The target is a bacterial cytotoxin.

Target sequence: MQPLKIRIPKETRELIRKMHPVLKRKVRAGLDEIVNNPGVGNPLQAELMGLQSFQIGKFRIIYRIKSKVIEIVAIGPRRTIYEETLRLVQREERKEKERL

Starting binder: DLEELEDMIDELLIGFELNEGYSKEKEKILFRALRAFASNPNASSSDINKVVESLGLSALSTALFREVVEAMKDVPPEKGFKIIDKFEKEYLQ

A model of the two together, with the target as the first chain:
């Protein structure tokens, strides 16, 4: 199978830079697993349909596959990741409408 | 697209910094390889694989490295060098 492209948005890159080294290592391992098997995450429901969640302890990597590209949408604690992801998706939708 | 290439190189450097066995010496080798590929758009898969193995790149870093090399083919070498120089100064001094 041809490997998919992966993209890590600027906000997510900055978040990774600030992480404690132990968490960074876990995040890297999780991203490696997603690259190797894009279907490894759990599908999200409702307003977040189309997104997948990969678990790293108390943290989640939220990603989606669109047009053969794996886009990393959010990384954060389980407690807050749904709200944060929804905020990002809603912001993305508003920007898309403004460009029409 | 020069802005896209900048983003892709930044992505690669995040991935590389996360690599097991990361060192400033390996980072210098990565920048040297990036310049070589910027100068030679006819790079083969074998050439890319040599760099991947030499640096011990993870799956993430390998995917990002391949995309950067491909993107450089669409950018004039002199502009690619400017971007690489910017990141090398930022990351190494």
């Amino acid at each position: 199978m041809q490997p998919l492209k992966i993209r890590i948005p600027k906000e997510t890159r900055e978040l990774i830079r600030k992480m404690h080294p132990v968490l960074k290592r876990k995040v890297r391992a999780g991203l490696d697993e997603i690259v190797n098997n894009p279907g490894v995450g759990n599908p999200l429901q409702a307003e977040l349909m189309g997104l997948q969640s990969f678990q790293i302890g108390k943290f989640r990597i939220i990603y989606r596959i669109k047009s053969k590209v794996i886009e990393i949408v959010a990384i954060g604690p389980r407690r807050t990741i749904y709200e944060e992801t929804l905020r990002l998706v809603q912001r993305e939708e508003r920007k898309e409408k403004e460009r029409l | 697209d020069l802005e896209e290439l900048e983003d892709m190189i930044d992505e690669l450097l995040i991935g590389f910094e996360l690599n097991e066995g990361y060192s400033k010496e390996k980072e210098k080798i990565l920048f040297r390889a990036l310049r070589a590929f910027a100068s030679n758009p006819n790079a083969s898969s074998s050439d890319i694989n040599k760099v991947v193995e030499s640096l011990g790149l993870s799956a993430l870093s390998t995917a990002l490295f391949r995309e950067v090399v491909e993107a450089m083919k669409d950018v004039p070498p002199e502009k690619g060098f400017k971007i690489i120089d910017k990141f090398e100064k930022e990351y190494l001094q």

All structures and outcomes here come from computational prediction, and real binding may differ.

## Variant 1

The predicted verdict on changing the binder's aspartate 7 to tyrosine, aspartate 10 to glutamine, leucine 18 to tryptophan and alanine 59 to histidine: much weaker binding. In the starting design, both aspartates form salt bridges with target Arg13, Leu18 lies against target Ile16, Lys24 and Arg28, and Ala59 meets target Asp32. The variant cannot be placed reliably, so lost charge and added bulk are both possible causes.

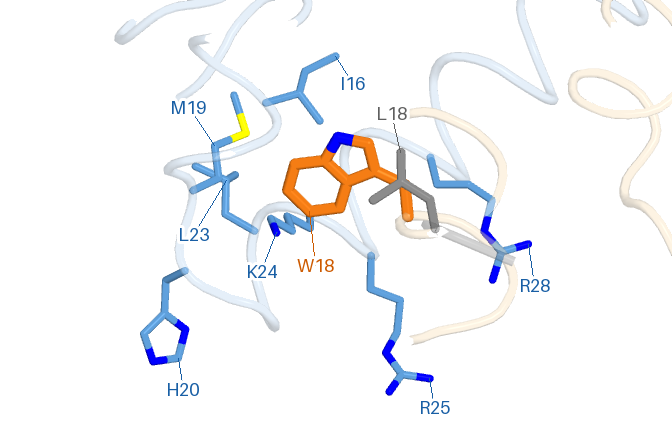
Leucine 18 to tryptophan, overlaid on the earlier pose near target Ile16, Lys24 and Arg28, with the old side chain gray, the new one orange and target residues blue. In every panel, a dashed line is a polar contact in that particular model; the text follows the consensus of the predictions, so the two can differ.

## Variant 2

Following changes of aspartate 7 to tryptophan and aspartate 10 to methionine, the binder is predicted to bind more weakly. Its position is uncertain, but neither replacement can form a salt bridge, which probably matters opposite target Arg13 and Arg17.

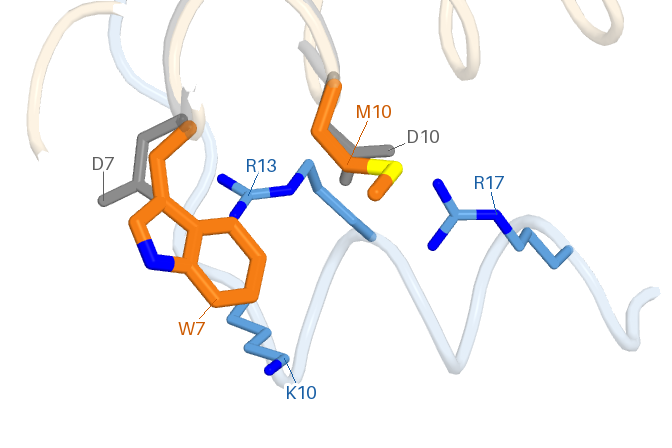
Aspartate 7 to tryptophan and aspartate 10 to methionine, overlaid on the earlier pose near target Lys10, Arg13 and Arg17.

## Variant 3

If the binder takes aspartate 7 to glutamate and alanine 63 to proline, the target is expected to find it a looser partner. No dependable pose emerges. Glutamate keeps the charge facing target Arg13, while proline may distort helix 4, where Ala63 grazes target Ile6 and Val35.

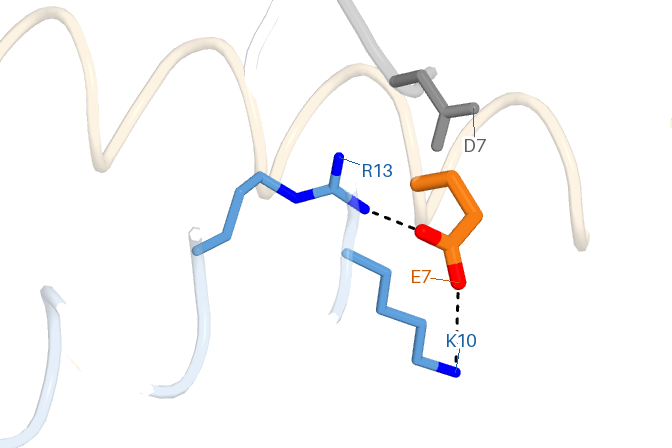
Aspartate 7 to glutamate, with target Lys10 and Arg13.

## Variant 4

For leucine 60 to lysine with tyrosine 91 to tryptophan, the computed verdict is much weaker binding. Binder Leu60 rests against target Ile6 and Leu31, and binder Tyr91 hydrogen-bonds to target Arg17. Placing a charge on that hydrophobic patch is plausibly costly, though the pose is unresolved and the changes are not tested separately.

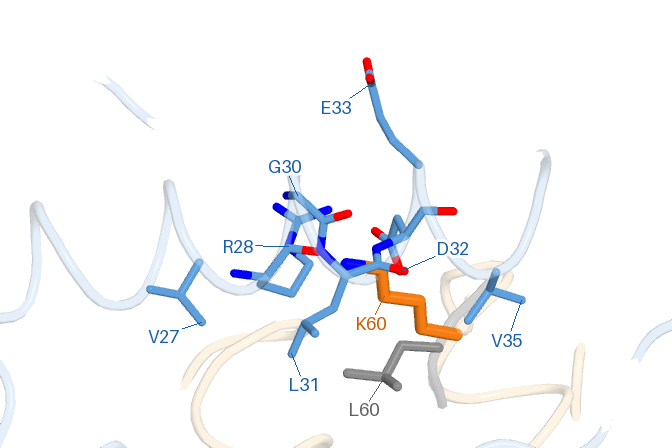
Leucine 60 to lysine, overlaid on the earlier pose near target Leu31, Asp32 and Val35.

## Variant 5

After aspartate 10 to glutamate and alanine 59 to proline, modelled binding weakens. The longer acid may fit target Arg13 and Arg17 less well, and proline lacks the backbone NH that alanine can offer target Asp32. Without a trustworthy pose, neither explanation is established.

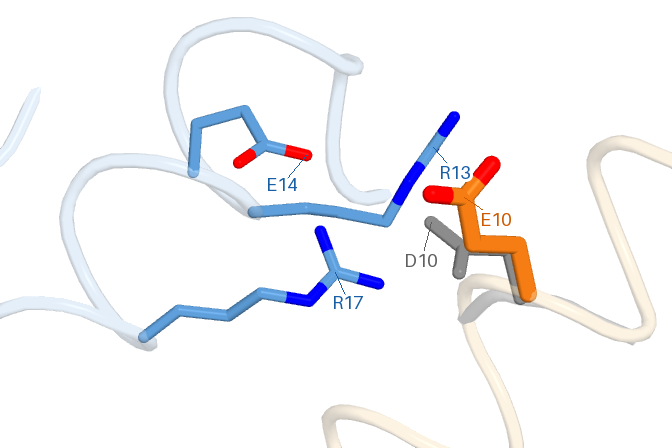
Aspartate 10 to glutamate, overlaid on the earlier pose near target Arg13, Glu14 and Arg17.

## Variant 6

With glutamate 11 to phenylalanine and alanine 63 to valine, the binder is expected to be a looser partner. Binder Glu11 forms salt bridges with target Arg7 and Arg13 and a hydrogen bond to the target's Ile8 backbone. Phenylalanine can do neither, a likely cost, although the new arrangement is uncertain. The starting design remains the running best.

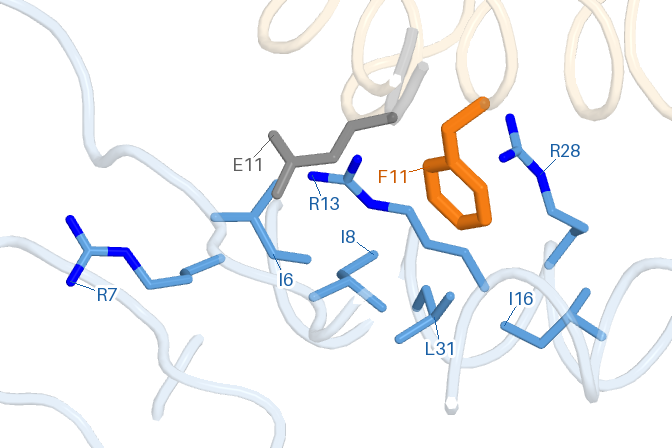
Glutamate 11 to phenylalanine, with target Arg7, Ile8 and Arg13.

## Variant 7

The predicted verdict on alanine 63 to leucine: improved binding. Where alanine only brushes target Ile6 and Val35, leucine settles against both and reaches target Leu4 and Lys5. Filling this largely hydrophobic space on helix 4 appears to outweigh binder Ala59 losing its hydrogen bond and close contact with target Asp32. This becomes the running best.

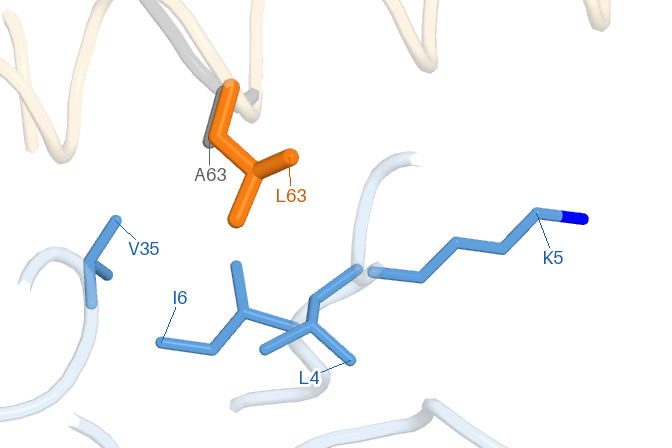
Alanine 63 to leucine, with target Leu4, Lys5, Ile6 and Val35.

## Variant 8

Following isoleucine 14 to leucine and alanine 59 to proline, the binder is predicted to bind more strongly. Leu14 keeps isoleucine's contacts with target Arg13, Ile16 and Arg17. Pro59 sits against target Asp32 and Asn36, which alanine now only skims, and proline generally suits a helix's first turn. Target Arg17 also gains a salt bridge from binder Glu17 and a backbone hydrogen bond with binder Asp10. Either change could be responsible, and both carry forward.

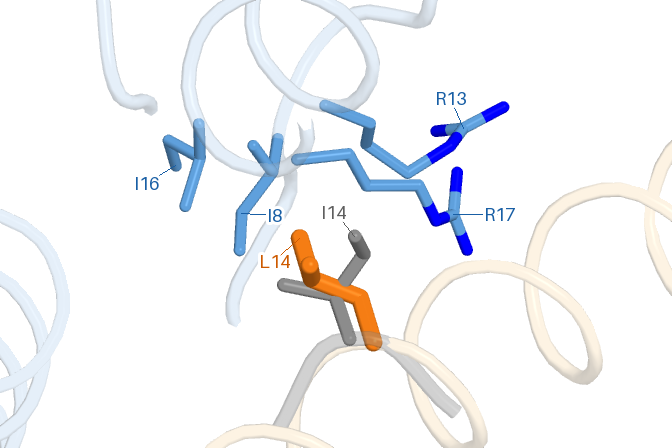
Isoleucine 14 to leucine, with target Ile8, Arg13, Ile16 and Arg17.

## Variant 9

If glutamate 11 to isoleucine is introduced, the target is expected to hold the binder more loosely. Isoleucine touches target Ile8 and Arg13 but gives up the salt bridges to Arg7 and Arg13 and the hydrogen bond to Ile8. Along helix 1, binder Asp10, Glu17 and Leu18 lose contacts too, suggesting that Glu11 helps seat the whole helix.

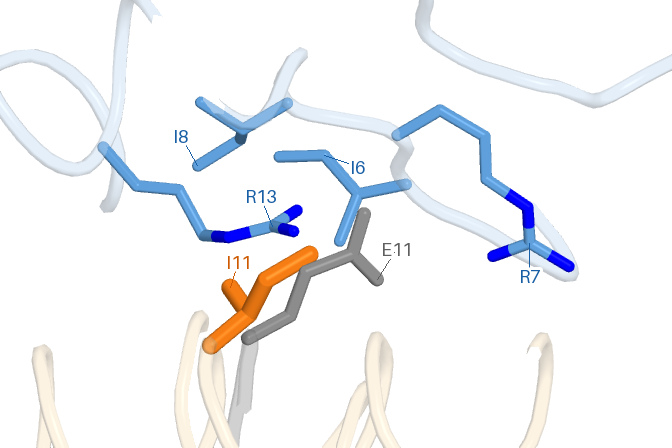
Glutamate 11 to isoleucine, with target Arg7, Ile8 and Arg13.

## Variant 10

For leucine 18 to phenylalanine, the computed verdict is weaker binding. Both side chains meet target Ile16, Lys24 and Arg28, so the contacts do not explain the drop. The rigid ring may simply fit less comfortably.

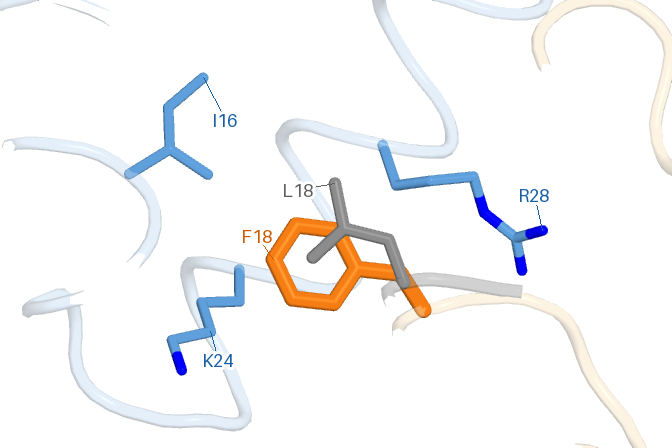
Leucine 18 to phenylalanine, with target Ile16, Lys24 and Arg28.

## Variant 11

After serine 58 to valine, predicted binding is much weaker. Binder Ser58, in the loop before helix 4, hydrogen-bonds to target Asp32. The variant has no reliable placement, but valine lacks the hydroxyl and probably leaves that acid facing a nonpolar group.

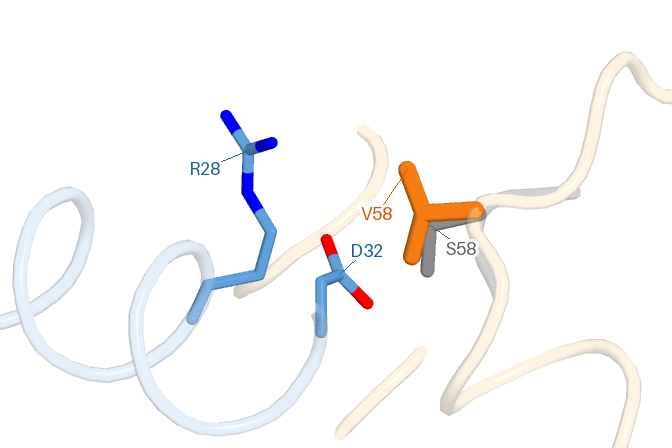
Serine 58 to valine, overlaid on the earlier pose near target Arg28 and Asp32.

## Variant 12

With leucine 14 to isoleucine and tyrosine 91 to phenylalanine, the binder is expected to be a looser partner. Position 14 keeps the same neighbours. Without its hydroxyl, position 91 on helix 5 loses the hydrogen bond to target Arg17, and binder Asp10 loses its backbone bond to that arginine. Poorer support for Arg17 is a plausible cause, but neither change is isolated.

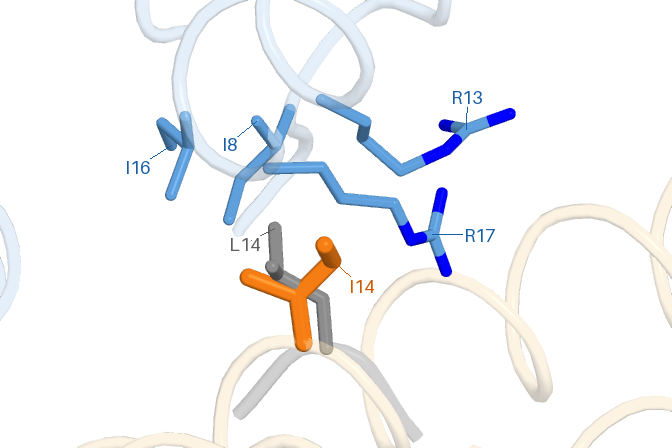
Leucine 14 to isoleucine, with target Ile8, Arg13, Ile16 and Arg17.

## Variant 13

The modelled verdict on leucine 60 to valine: much weaker binding. The resulting pose is too uncertain to read. Valine is also hydrophobic, but it is shorter and less favourable in a helix, so leucine's particular fit against target Ile6 and Leu31 seems to matter.

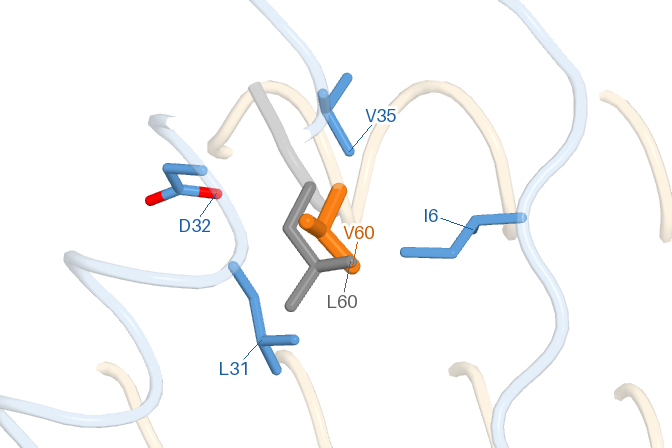
Leucine 60 to valine, with target Ile6, Leu31, Asp32 and Val35.

## Variant 14

Following glutamate 17 to asparagine, leucine 60 to phenylalanine, leucine 63 to glutamine and glutamate 67 to serine, the binder is predicted to bind far more weakly. These changes remove the acids paired with target Arg17 and Arg7 and replace both leucines against target Ile6. With no credible pose, the loss cannot be assigned to any one of them.

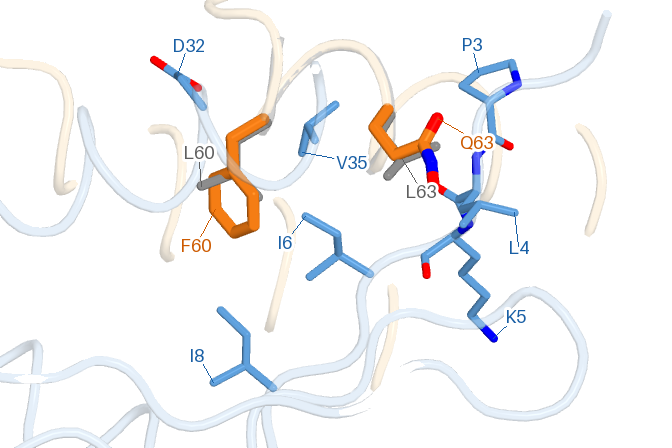
Leucine 60 to phenylalanine and leucine 63 to glutamine, with target Lys5, Ile6, Asp32 and Val35.

## Variant 15

If the binder takes leucine 18 to isoleucine, asparagine 19 to serine, alanine 33 to leucine and glutamate 67 to asparagine, the target is expected to find it a tighter partner. Ile18 keeps leucine's contacts, Ser19 just reaches target Arg28, and Leu33 on helix 2 makes no lasting target contact. Asn67 still lies against target Lys5 and hydrogen-bonds to the target's Ile6 backbone, but loses the salt bridge to Arg7. These contacts do not account for the gain. All four changes enter the running best.

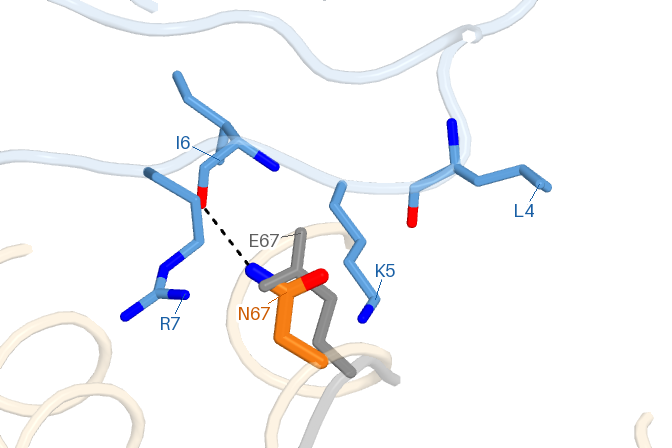
Glutamate 67 to asparagine, with target Leu4, Lys5, Ile6 and Arg7.

## Variant 16

For aspartate 10 to glutamate with leucine 60 to valine, the predicted verdict is much weaker binding. Glu10 stays paired with target Arg13 but loses both the salt bridge and the backbone bond to Arg17. Val60 keeps leucine's contacts and also presses against target Asp32 and Val35. Valine alone is very costly in variant 13, so touching more residues need not mean fitting better.

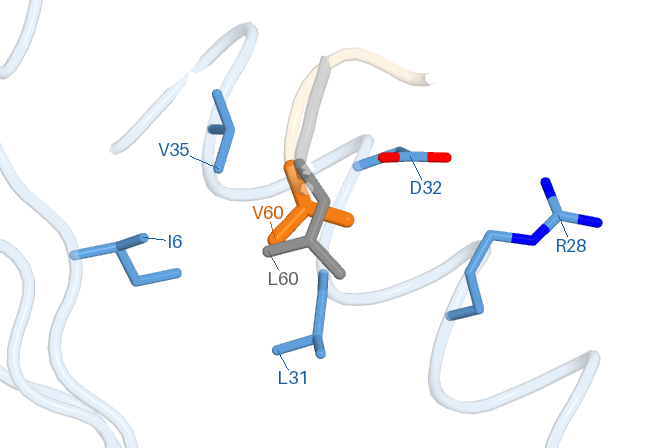
Leucine 60 to valine, with target Ile6, Leu31, Asp32 and Val35.

## Variant 17

After glutamate 11 to aspartate and serine 58 to asparagine, computed binding weakens. Asp11 keeps the salt bridges to target Arg7 and Arg13 but loses the close packing and the hydrogen bond to the target's Ile8 backbone. Asn58 still bonds to target Asp32, now resting against it, and binder Glu4 gains a salt bridge to target Lys5. The shorter reach at position 11 is the likelier cause, though it is not tested alone.

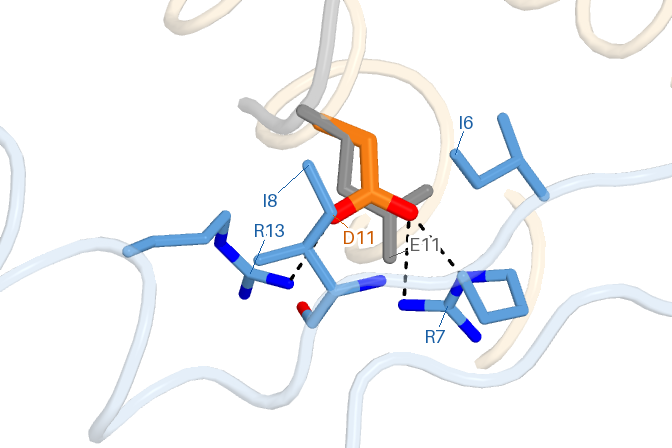
Glutamate 11 to aspartate, with target Arg7, Ile8 and Arg13.

## Variant 18

With methionine 8 to tryptophan and glutamate 20 to tryptophan, the binder is expected to be a looser partner. Trp8 lies against target Lys5 and Arg7, as methionine does. Trp20 trades a salt bridge with target Arg28 for a glancing contact, and binder Leu63 loses touch with target Pro3. The rings seem to add little in return.

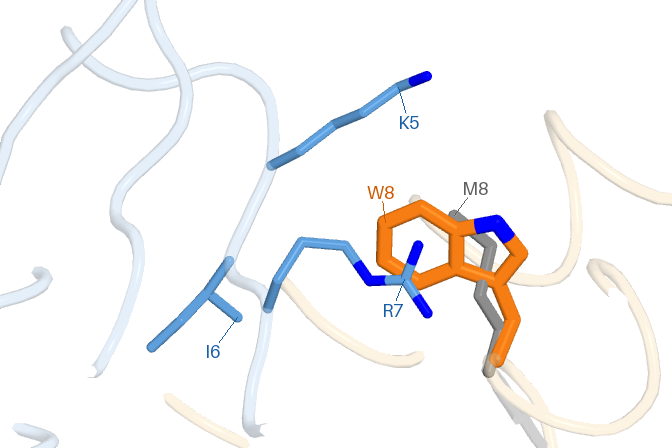
Methionine 8 to tryptophan, with target Lys5, Ile6 and Arg7.

## Variant 19

The predicted verdict on methionine 8 to glutamine, aspartate 10 to glutamine, leucine 14 to methionine and leucine 64 to valine: much weaker binding. The changes remove an acid facing target Arg13 and Arg17, alter helix 1's packing, and shorten a side chain touching target Ile6. The binder's placement is unreliable, leaving their separate effects unknown.

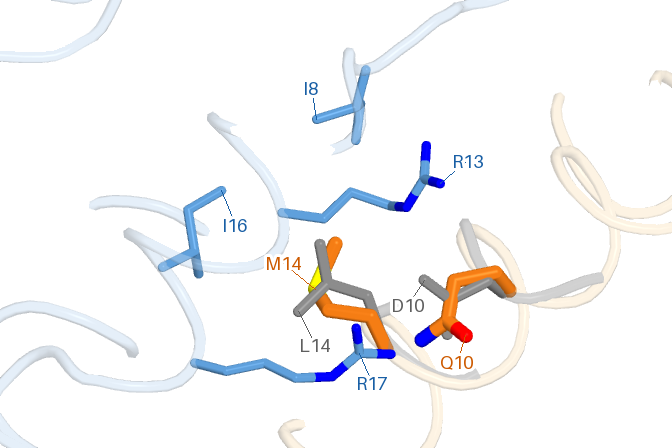
Leucine 14 to methionine and aspartate 10 to glutamine, overlaid on the earlier pose near target Arg13, Ile16 and Arg17.

## The final design

Variant 15 is the overall best, with a confidently modelled interface and much stronger predicted binding than the start. It carries Leu14, Ile18, Ser19, Leu33, Pro59, Leu63 and Asn67.

Final binder: DLEELEDMIDELLLGFEISEGYSKEKEKILFRLLRAFASNPNASSSDINKVVESLGLSPLSTLLFRNVVEAMKDVPPEKGFKIIDKFEKEYLQ

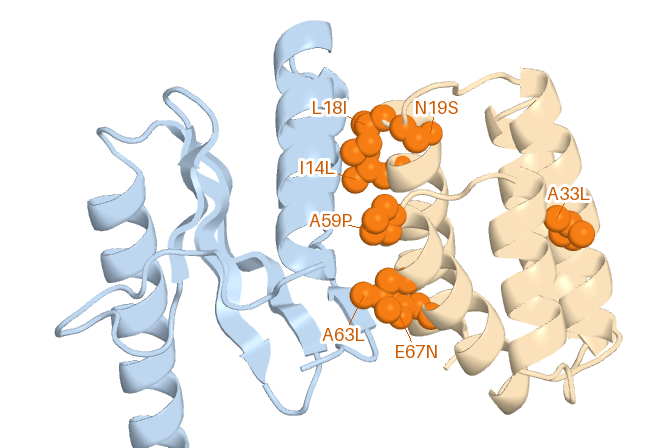
The final complex, with the target pale blue, the binder pale orange and side chains that differ from the start as orange spheres.

## What this target wants

Along binder helix 1 and the following loop, the predictions favor acids facing the target's arginines: Glu4, Asp7, Asp10, Glu11, Glu17 and Glu20 pair with target Arg7, Arg13, Arg17 and Arg28. The evidence is clearest for Glu11, which also reaches the target's Ile8 backbone. Binder positions 14 and 18 suit medium aliphatic side chains against target Ile16, and Tyr91 adds a hydrogen bond to target Arg17.

On helix 4, they favor leucines at 60 and 63 over the patch formed by target Ile6, Leu31 and Val35, with Leu64 alongside. Binder position 58 appears to need a hydrogen-bond donor for target Asp32. Proline is accommodated at 59, and asparagine at 67 bonds to the target's backbone without needing a charge.

The predictions argue against hydrophobic replacements at binder positions 11 and 58, phenylalanine at 18 and valine at 60. Less certainly, because the changes come in combination, they discourage any other substitution of Leu60, removing the acids at 7, 10 or 20, and altering side-chain length at 10 or 11 even when the charge is kept.